# Antibody Fv design against a Geomicrobium WYL domain-containing protein

Target, a WYL domain-containing protein from Geomicrobium: MQTILENSCVKRQKLCMIYKSESGNFTKRVVLIQTYDDRLINAWCFKSQAYRRFLRKNILAIEPVNTYG

Starting Fv, numbered sequentially along each chain: VH: EVQLVESGGGLVQPGGSLRLSCAASGFTSSNINAHWVRQAPGQGLEWVAYIDTDVDVTSYADSVKGRFTISADTSKNTAYLQMNSLRAEDTAVYYCARDKLDGDGESSLGRLDYWGQGTLVTVSS VL: DIQMTQSPSSLSASVGDRVTITCRASQSINSVFAWYQQKPGKAPKLLIYSATYLQSGVPSRFSGSRSGTDFTLTISSLQPEDFATYYCQQLYLRKGIYTFGQGTKVEIK

Co-folded model of the target and the binder:
């Protein structure tokens, strides 16, 4: 996860994230990481066109968006 | 429709305490992402405090840190500001505000779309 | 360390004028910016979020732009209902600190 977050933050790599909210809802989001630490991520969410704060522990899956094509 | 209603303002002596409430209705999320913003008479806006119950974060302006405590009761969809050791410079209209909800019902940062009408706090001998 | 300067503090303009208000931040990395309008006795109203995005229901004569650490609100053709005080707002994402500019009062000439 650390390398994926760093690449998004530094190299502007889009990520696809599966996130469990505190309300128990599962969401799939395309994001760009703006800042992060060991607990929290601040990222731009493309669907909502806004910044959001995410708990790292609630990320169920995260991977680079494949842009080849 | 979303509504925010502040209450608990009033006249208090220096060194006193007040507790402000911000009751919300029309939100679909149980999480609270709430702000207090104040405006002294004839002055500009000053951010005071922020709470996000989804990520369990609070933050405070330096001018109120150690004296004010923001909290929330998610079962009542209500945020609170406990103000202790009040000073004359704390005299202001106190607004509560909340970030815009996205399509998933979660708050968007830095997008204070919902505001109450304010409650006046006067700190005077 | 987080500093933001809004200018001008006031201006006089006529209906139809192009009006520009600027906020300068001490840094723009890891920050989010918004613009608010406030009329006397009323709560602020969001106009522009994330520096350049127009809030739903806000007239298209309002626009936001960014050049480095300079953030600008523009009213392309001032209307009678636009005489108000305008505030920029910065969120420093790393520390979760919000800061408002000092305000710009737009008055009728």
């Amino acid at each position: 996860m650390q390398t994926i977050l760093e690449n998004s933050c530094v190299k502007r790599q889009k990520l696809c994230m599966i996130y469990k909210s505190e309300s128990g809802n599962f969401t799939k989001r395309v994001v760009l990481i703006q800042t992060y630490d060991d607990r929290l991520i601040n990222a731009w969410c493309f669907k909502s066109q806004a910044y959001r704060r995410f708990l790292r522990k609630n990320i169920l899956a995260i991977e680079p968006v494949n842009t080849y094509g | 429709e979303v509504q925010l209603v502040e209450s608990g303002g009033g006249l208090v002596q220096p060194g006193g305490s007040l507790r402000l409430s911000c009751a919300a209705s029309g939100f679909t999320s149980s999480n609270i992402n709430a702000h207090w913003v104040r405006q002294a008479p004839g002055q500009g806006l000053e951010w005071v405090a922020y709470i996000d119950t989804d990520v369990d974060v609070t933050s405070y302006a330096d001018s109120v840190k150690g004296r004010f405590t923001i909290s929330a009761d998610t079962s009542k969809n209500t945020a609170y500001l406990q103000m202790n050791s009040l000073r004359a410079e704390d005299t202001a209209v106190y607004y509560c505000a909340r970030d815009k909800l996205d399509g998933d019902g979660e708050s968007s940062l830095g997008r204070l779309d919902y505001w109450g009408q304010g409650t006046l706090v006067t700190v005077s001998s | 360390d987080i500093q933001m300067t809004q200018s001008p503090s006031s201006l006089s303009a006529s209906v139809g004028d192009r009006v520009t208000i600027t906020c300068r931040a001490s840094q723009s990395i890891n920050s989010v910016f918004a613009w608010y309008q406030q009329k006397p006795g009323k709560a602020p109203k969001l106009l522009i979020y994330s520096a350049t995005y127009l809030q739903s229901g806000v007239p298209s004569r309002f626009s936001g732009s960014r050049s480095g650490t300079d953030f600008t609100l523009t009213i392309s053709s001032l209307q009678p209902e636009d005489f108000a005080t305008y505030y920029c707002q910065q969120l420093y994402l790393r520390k979760g600190i919000y800061t408002f500019g000092q305000g710009t009062k737009v008055e009728i000439k």

All structures and effects described here came from computational prediction and may not reflect real binding.

## Heavy-chain loops and the light-chain edge

Trial 1 introduced heavy S108G in CDR-H3, where the serine only grazed target A50, Y51 and R52. The variant was predicted to lose affinity, and the starting design remained the parent sequence. No reliable pose emerged. Glycine may have made the loop too flexible to position its neighboring contact residues.

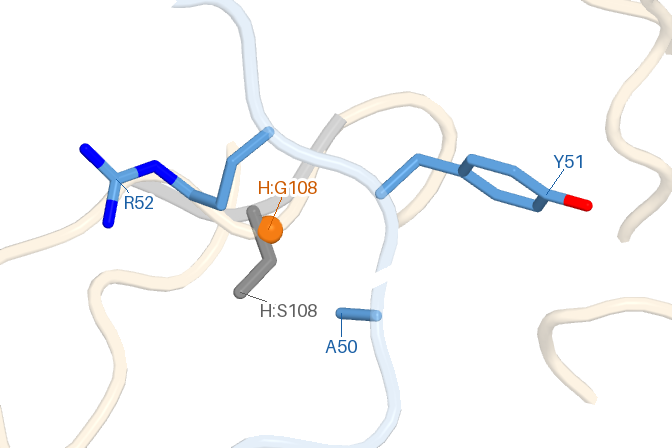
Heavy S108G overlaid on the parent pose near target A50, Y51 and R52, with the old side chain gray, the new one orange and target residues blue. Each close-up shows one of several predicted models, with close polar atoms joined by dashes; a bond that most other predictions lack is treated as absent in the text.

Trial 2 combined heavy D52N and V55Y in CDR-H2. D52 lay at the margin of target R53, while V55 made a backbone hydrogen bond with target R39 and rested against L40, R53 and L55. The pair seemed to diminish predicted affinity and was discarded. The binding mode was uncertain, but lost charge near the arginine or crowding by tyrosine could have contributed.

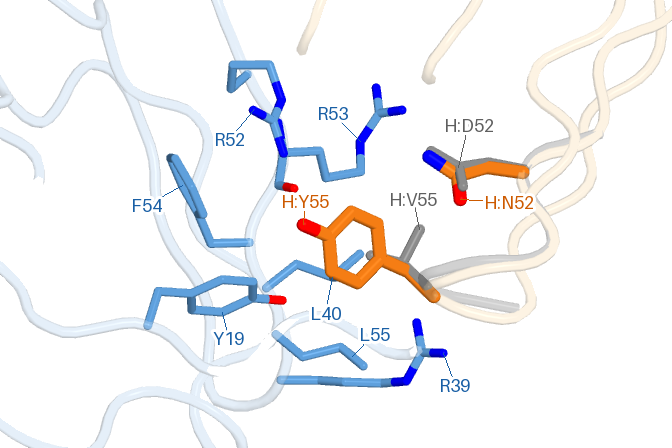
Heavy D52N and V55Y overlaid on the parent pose near target R39, L40, R53 and L55.

Trial 3 made heavy V57G with light N30T and Y49M. Heavy V57 brushed target R39 and L40, light N30 lay against target T35, and light Y49, a framework residue, just reached target Q49. The variant's predicted affinity decreased, and it was not retained. Without a dependable pose, the loss could not be traced to any contact.

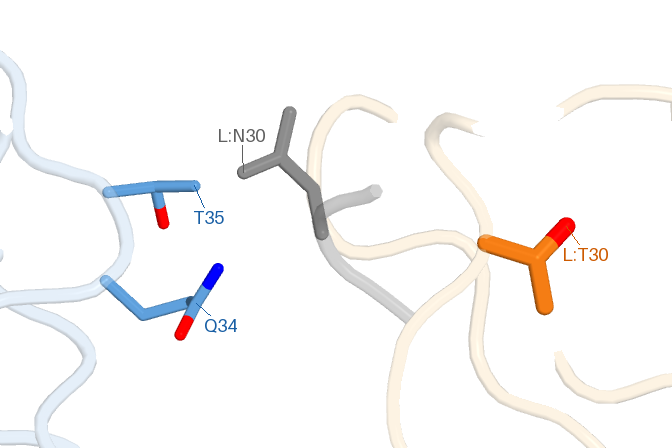
Light N30T overlaid on the parent pose beside target Q34 and T35.

## The surface around target E22 and F54

Trial 4 paired heavy D54Y in CDR-H2 with heavy S107A in CDR-H3. D54 sat near the like-charged target E22, and S107 made a backbone hydrogen bond with target R52. The variant was predicted to outperform the parent sequence and replaced it. Heavy Y54 packed against target S21, E22 and L55 and hydrogen-bonded to N58 and the backbone of K20, S21 and E22. Heavy A107 kept the backbone bond. Exchanging repulsion for packing and polar contacts plausibly helped, although neither mutation was tested alone.

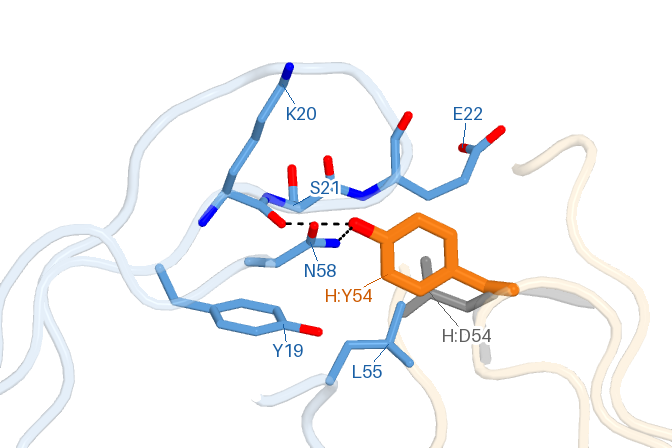
Heavy D54Y among target K20, S21, E22, L55 and N58.

Trial 5 made heavy Y54F, removing the hydroxyl from that network, with light R94Q and G96D in CDR-L3. Light R94 contacted target T35, and G96 was marginally near target R53. The variant kept its predicted affinity, and the parent sequence stood. Heavy F54 still packed against target E22 and L55 but lost the hydrogen bonds. Light Q94 maintained the T35 contact, and D96 formed a salt bridge with target R53. Either the hydroxyl mattered little or gains elsewhere offset its loss.

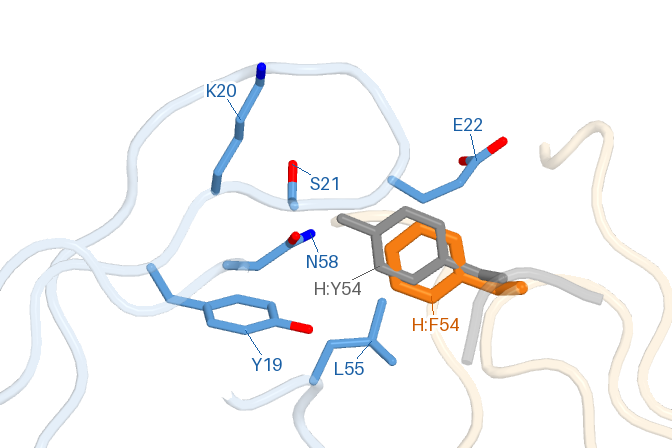
Heavy Y54F near target K20, S21, E22, L55 and N58.

Trial 6 tested heavy E106L in CDR-H3. The glutamate formed salt bridges with target R29 and R52 and lay against S21 and R52. The mutation seemed to enhance predicted affinity and was carried forward. Leucine packed against target Y19, R52 and F54 and made a backbone hydrogen bond with R52, while heavy D102 gained a salt bridge with target R29. The aromatic patch probably suited a nonpolar side chain, with nearby aspartates available to pair with the arginines.

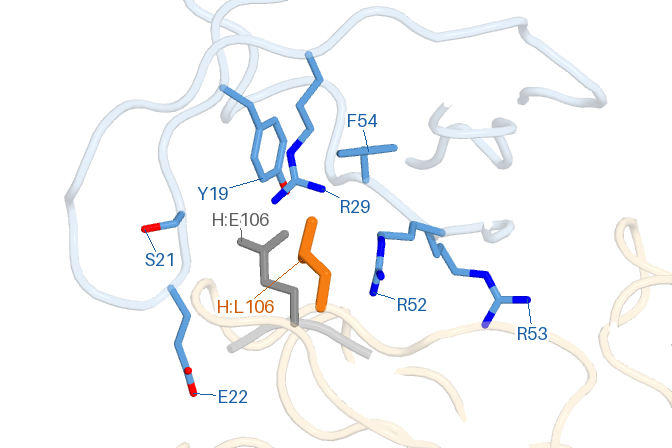
Heavy E106L among target Y19, R29, R52 and F54.

## Contacts around target R53, Y51 and Q34

Trial 7 combined heavy V55T with light N30D and G96S. Heavy V55 still contacted target R39, L40, R53 and L55. Light N30 lay against target T35 and by now hydrogen-bonded to Q34, whereas light G96 had no consistent partner. The variant's predicted affinity increased, and it became the parent sequence. Heavy T55 and light D30 preserved their predecessors' contacts. Target R53 gained hydrogen bonds from light S96 and heavy Y50 and a salt bridge from heavy D52. This fuller coordination of the arginine may have contributed, but the trial did not separate the mutations.

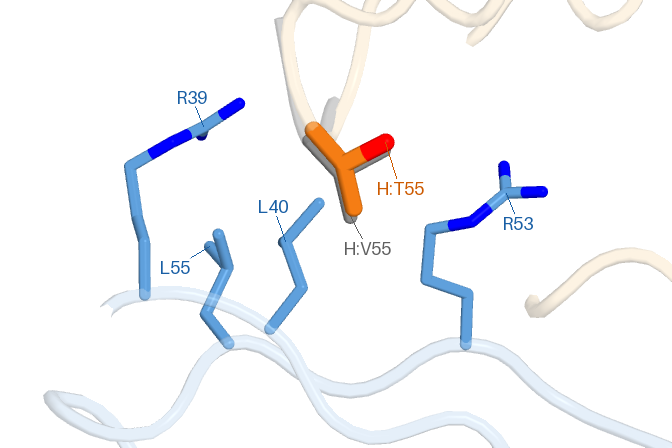
Heavy V55T beside target R39, L40, R53 and L55.

Trial 8 introduced heavy N31Y and L109F with light Y49I. Heavy N31 hydrogen-bonded to target E22, and light Y49 skimmed target Q49. Heavy L109 paired its backbone with that of target Y51 and packed along Y51, R52 and R53. The variant was predicted to perform far worse than the parent sequence and was dropped. Heavy Y31 only packed against E22, F109 kept the leucine's contacts, and light I49 stayed peripheral. Polar links from heavy D52, heavy A107 and light D30 disappeared, suggesting that the larger aromatic residues may have disturbed the fit.

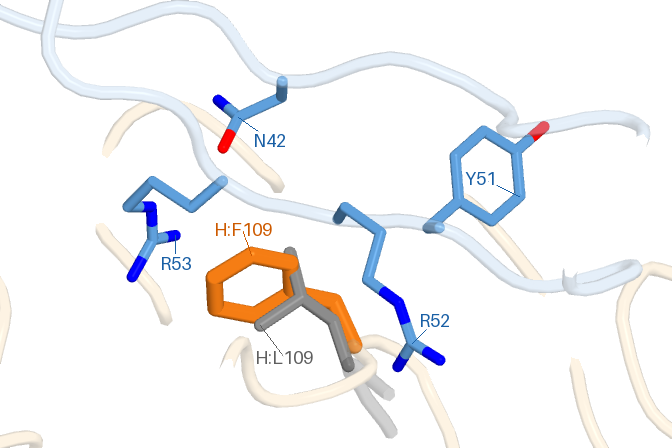
Heavy L109F near target N42, Y51, R52 and R53.

Trial 9 made light I29K in CDR-L1 and L91E in CDR-L3, where neither original residue consistently touched the target. The variant was predicted to lose affinity and was set aside. Light K29 found no steady partner. Light E91 formed a salt bridge with target R53, but heavy D52 lost its own, and light-chain packing on target W44 and Y51 was reduced. The new bridge may simply have displaced the old one, or the charges may have unsettled the loops.

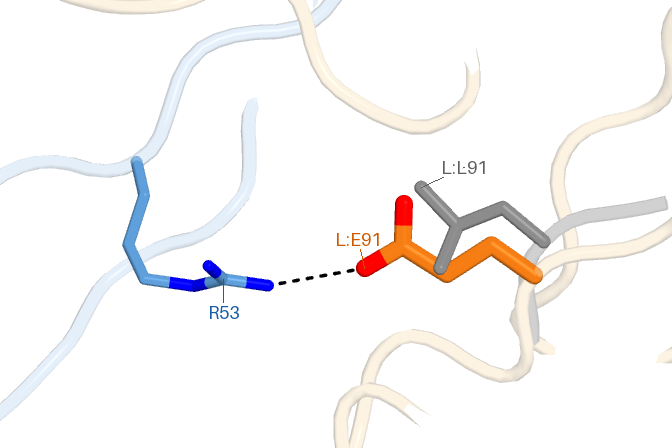
Light L91E beside target R53.

Trial 10 reverted a single position with light D30N. The aspartate hydrogen-bonded to target Q34 and rested against T35. The reversion seemed to diminish predicted affinity, so D30 was kept. Asparagine retained only the T35 contact. Because it had bonded to Q34 in an earlier background, aspartate was probably the more dependable acceptor rather than the only possible one. This result supported a contribution from N30D in trial 7.

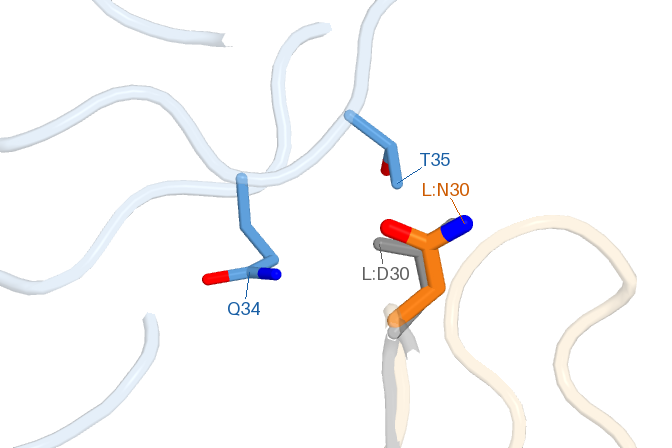
Light D30N beside target Q34 and T35.

Trial 11 tested light Y49N at the framework position bordering target Q49. The variant's predicted affinity was maintained, and the parent sequence was unchanged. Asparagine was as peripheral as tyrosine, and CDR-H3 showed both gained and lost contacts. The aromatic ring appeared dispensable here.

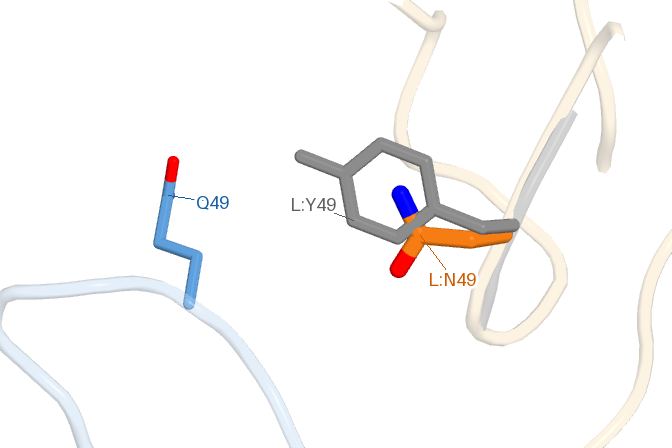
Light Y49N near target Q49.

## The face bearing target R29, R52 and E22

Trial 12 paired heavy D104G and R111S in CDR-H3. D104 formed a salt bridge with target R29, while R111 made no lasting target contact. The variant was predicted to perform far worse than the parent sequence and was rejected. Heavy G104 only grazed target S21, E22 and R29, S111 remained out of contact, and the bridge from heavy D52 to target R53 was also lost. The missing charge pair or an altered loop shape could have been responsible, and either mutation might have reshaped the loop.

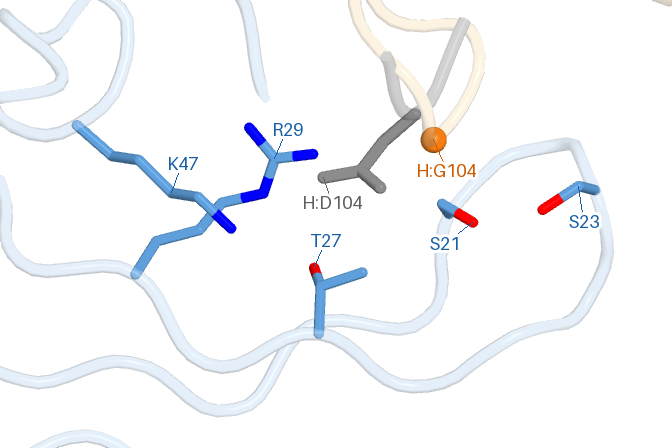
Heavy D104G near target S21, T27 and R29.

Trial 13 tested heavy D102N. The aspartate formed salt bridges with target R29 and R52 and also packed against R52. The variant kept its predicted affinity but did not replace the parent sequence. Asparagine preserved the packing without the bridges. These evidently added little, perhaps because heavy D104 still paired with target R29.

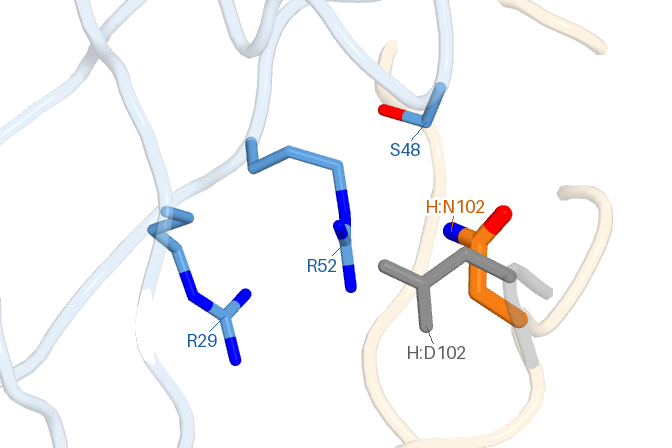
Heavy D102N near target R29, S48 and R52.

Trial 14 combined heavy D104F and L106P. D104 was paired with target R29, while L106 packed against target F54 and made a backbone hydrogen bond with R52. The mutations seemed to diminish predicted affinity and were not adopted. Heavy F104 packed against target R29, R52 and F54 and bonded backbone to backbone with E22, and P106 kept the leucine's contacts. The salt bridges from heavy positions 104 and 52 were absent, as in trial 12. The added packing may not have compensated, although proline could also have strained the loop.

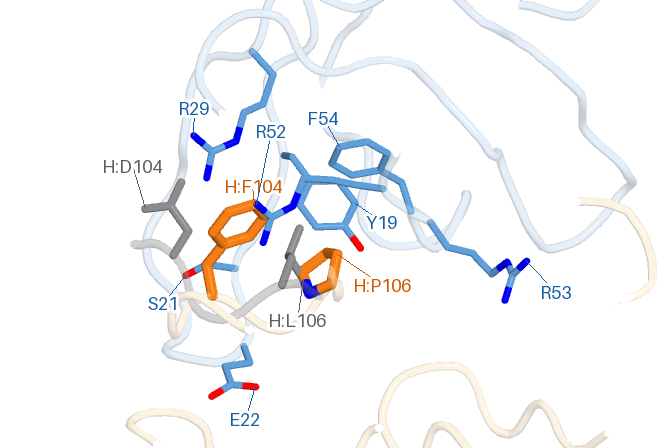
Heavy D104F and L106P among target E22, R29, R52 and F54.

Trial 15 made heavy Y54R and L101E with light L93W. Heavy Y54 hydrogen-bonded to target Y19 and N58 and packed against E22 and L55, while heavy L101 had no steady contact. Light L93 lay against target Q34, N42 and Y51, with a backbone hydrogen bond to N42. The variant's predicted affinity decreased, and the parent sequence was retained. Heavy R54 reached the backbone of target R53 and touched E22 without forming a salt bridge, but lost the Y19, L55 and N58 contacts. Heavy E101 only brushed target R52, and light W93 kept the packing without the backbone bond. These losses offered a plausible explanation, though no single mutation could be blamed.

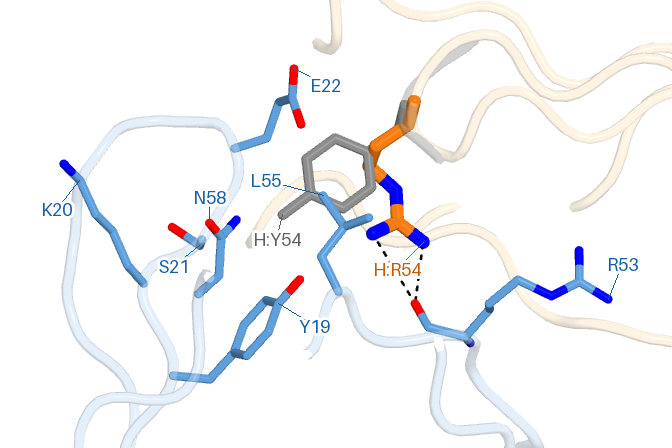
Heavy Y54R near target Y19, E22, R53, L55 and N58.

## The whole interface

The best design came from trial 7 and carried heavy D54Y, V55T, E106L and S107A with light N30D and G96S. It had a confidently modelled interface and was predicted to bind far better than the starting design.

Final sequence: VH: EVQLVESGGGLVQPGGSLRLSCAASGFTSSNINAHWVRQAPGQGLEWVAYIDTYTDVTSYADSVKGRFTISADTSKNTAYLQMNSLRAEDTAVYYCARDKLDGDGLASLGRLDYWGQGTLVTVSS VL: DIQMTQSPSSLSASVGDRVTITCRASQSIDSVFAWYQQKPGKAPKLLIYSATYLQSGVPSRFSGSRSGTDFTLTISSLQPEDFATYYCQQLYLRKSIYTFGQGTKVEIK

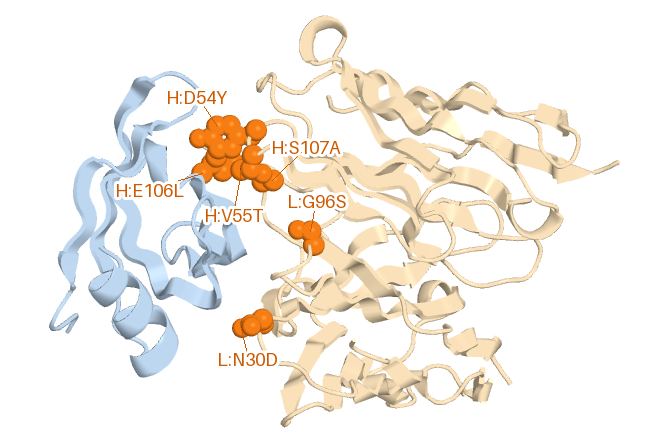
The final complex, with the target pale blue, the binder pale orange and side chains differing from the start shown as orange spheres.

The predictions favored a binder centered on the target strand from Y51 to L55. Heavy residues 106 to 109 ran along it, with leucine at 106 against target F54, serine at 108 bonding to R52, and leucine at 109 against Y51. Target R53 was met by the acidic heavy D52 and the hydroxyl-bearing heavy Y50 and light S96, with a compact threonine alongside at heavy 55. Near target E22 and L55, the favored designs had an uncharged aromatic residue at heavy 54 and a small hydrogen-bond donor at heavy 31. On the light-chain side, aspartate at 30 suited target Q34, while V32, S50, Y53 and L93 covered target N42, W44 and Y51.

The predictions also favored keeping aspartate at heavy 104 opposite target R29, although it was never changed alone. Heavy 102 and light 49 tolerated asparagine. The clearest choices to avoid were glycine at heavy 108, glutamate at heavy 106 and asparagine at light 30. Bulky residues at heavy 31, 55 and 109 and charges at light 29 and 91 were disfavored only in combinations. Salt bridges alone were a poor guide to predicted affinity, even on this arginine-rich surface.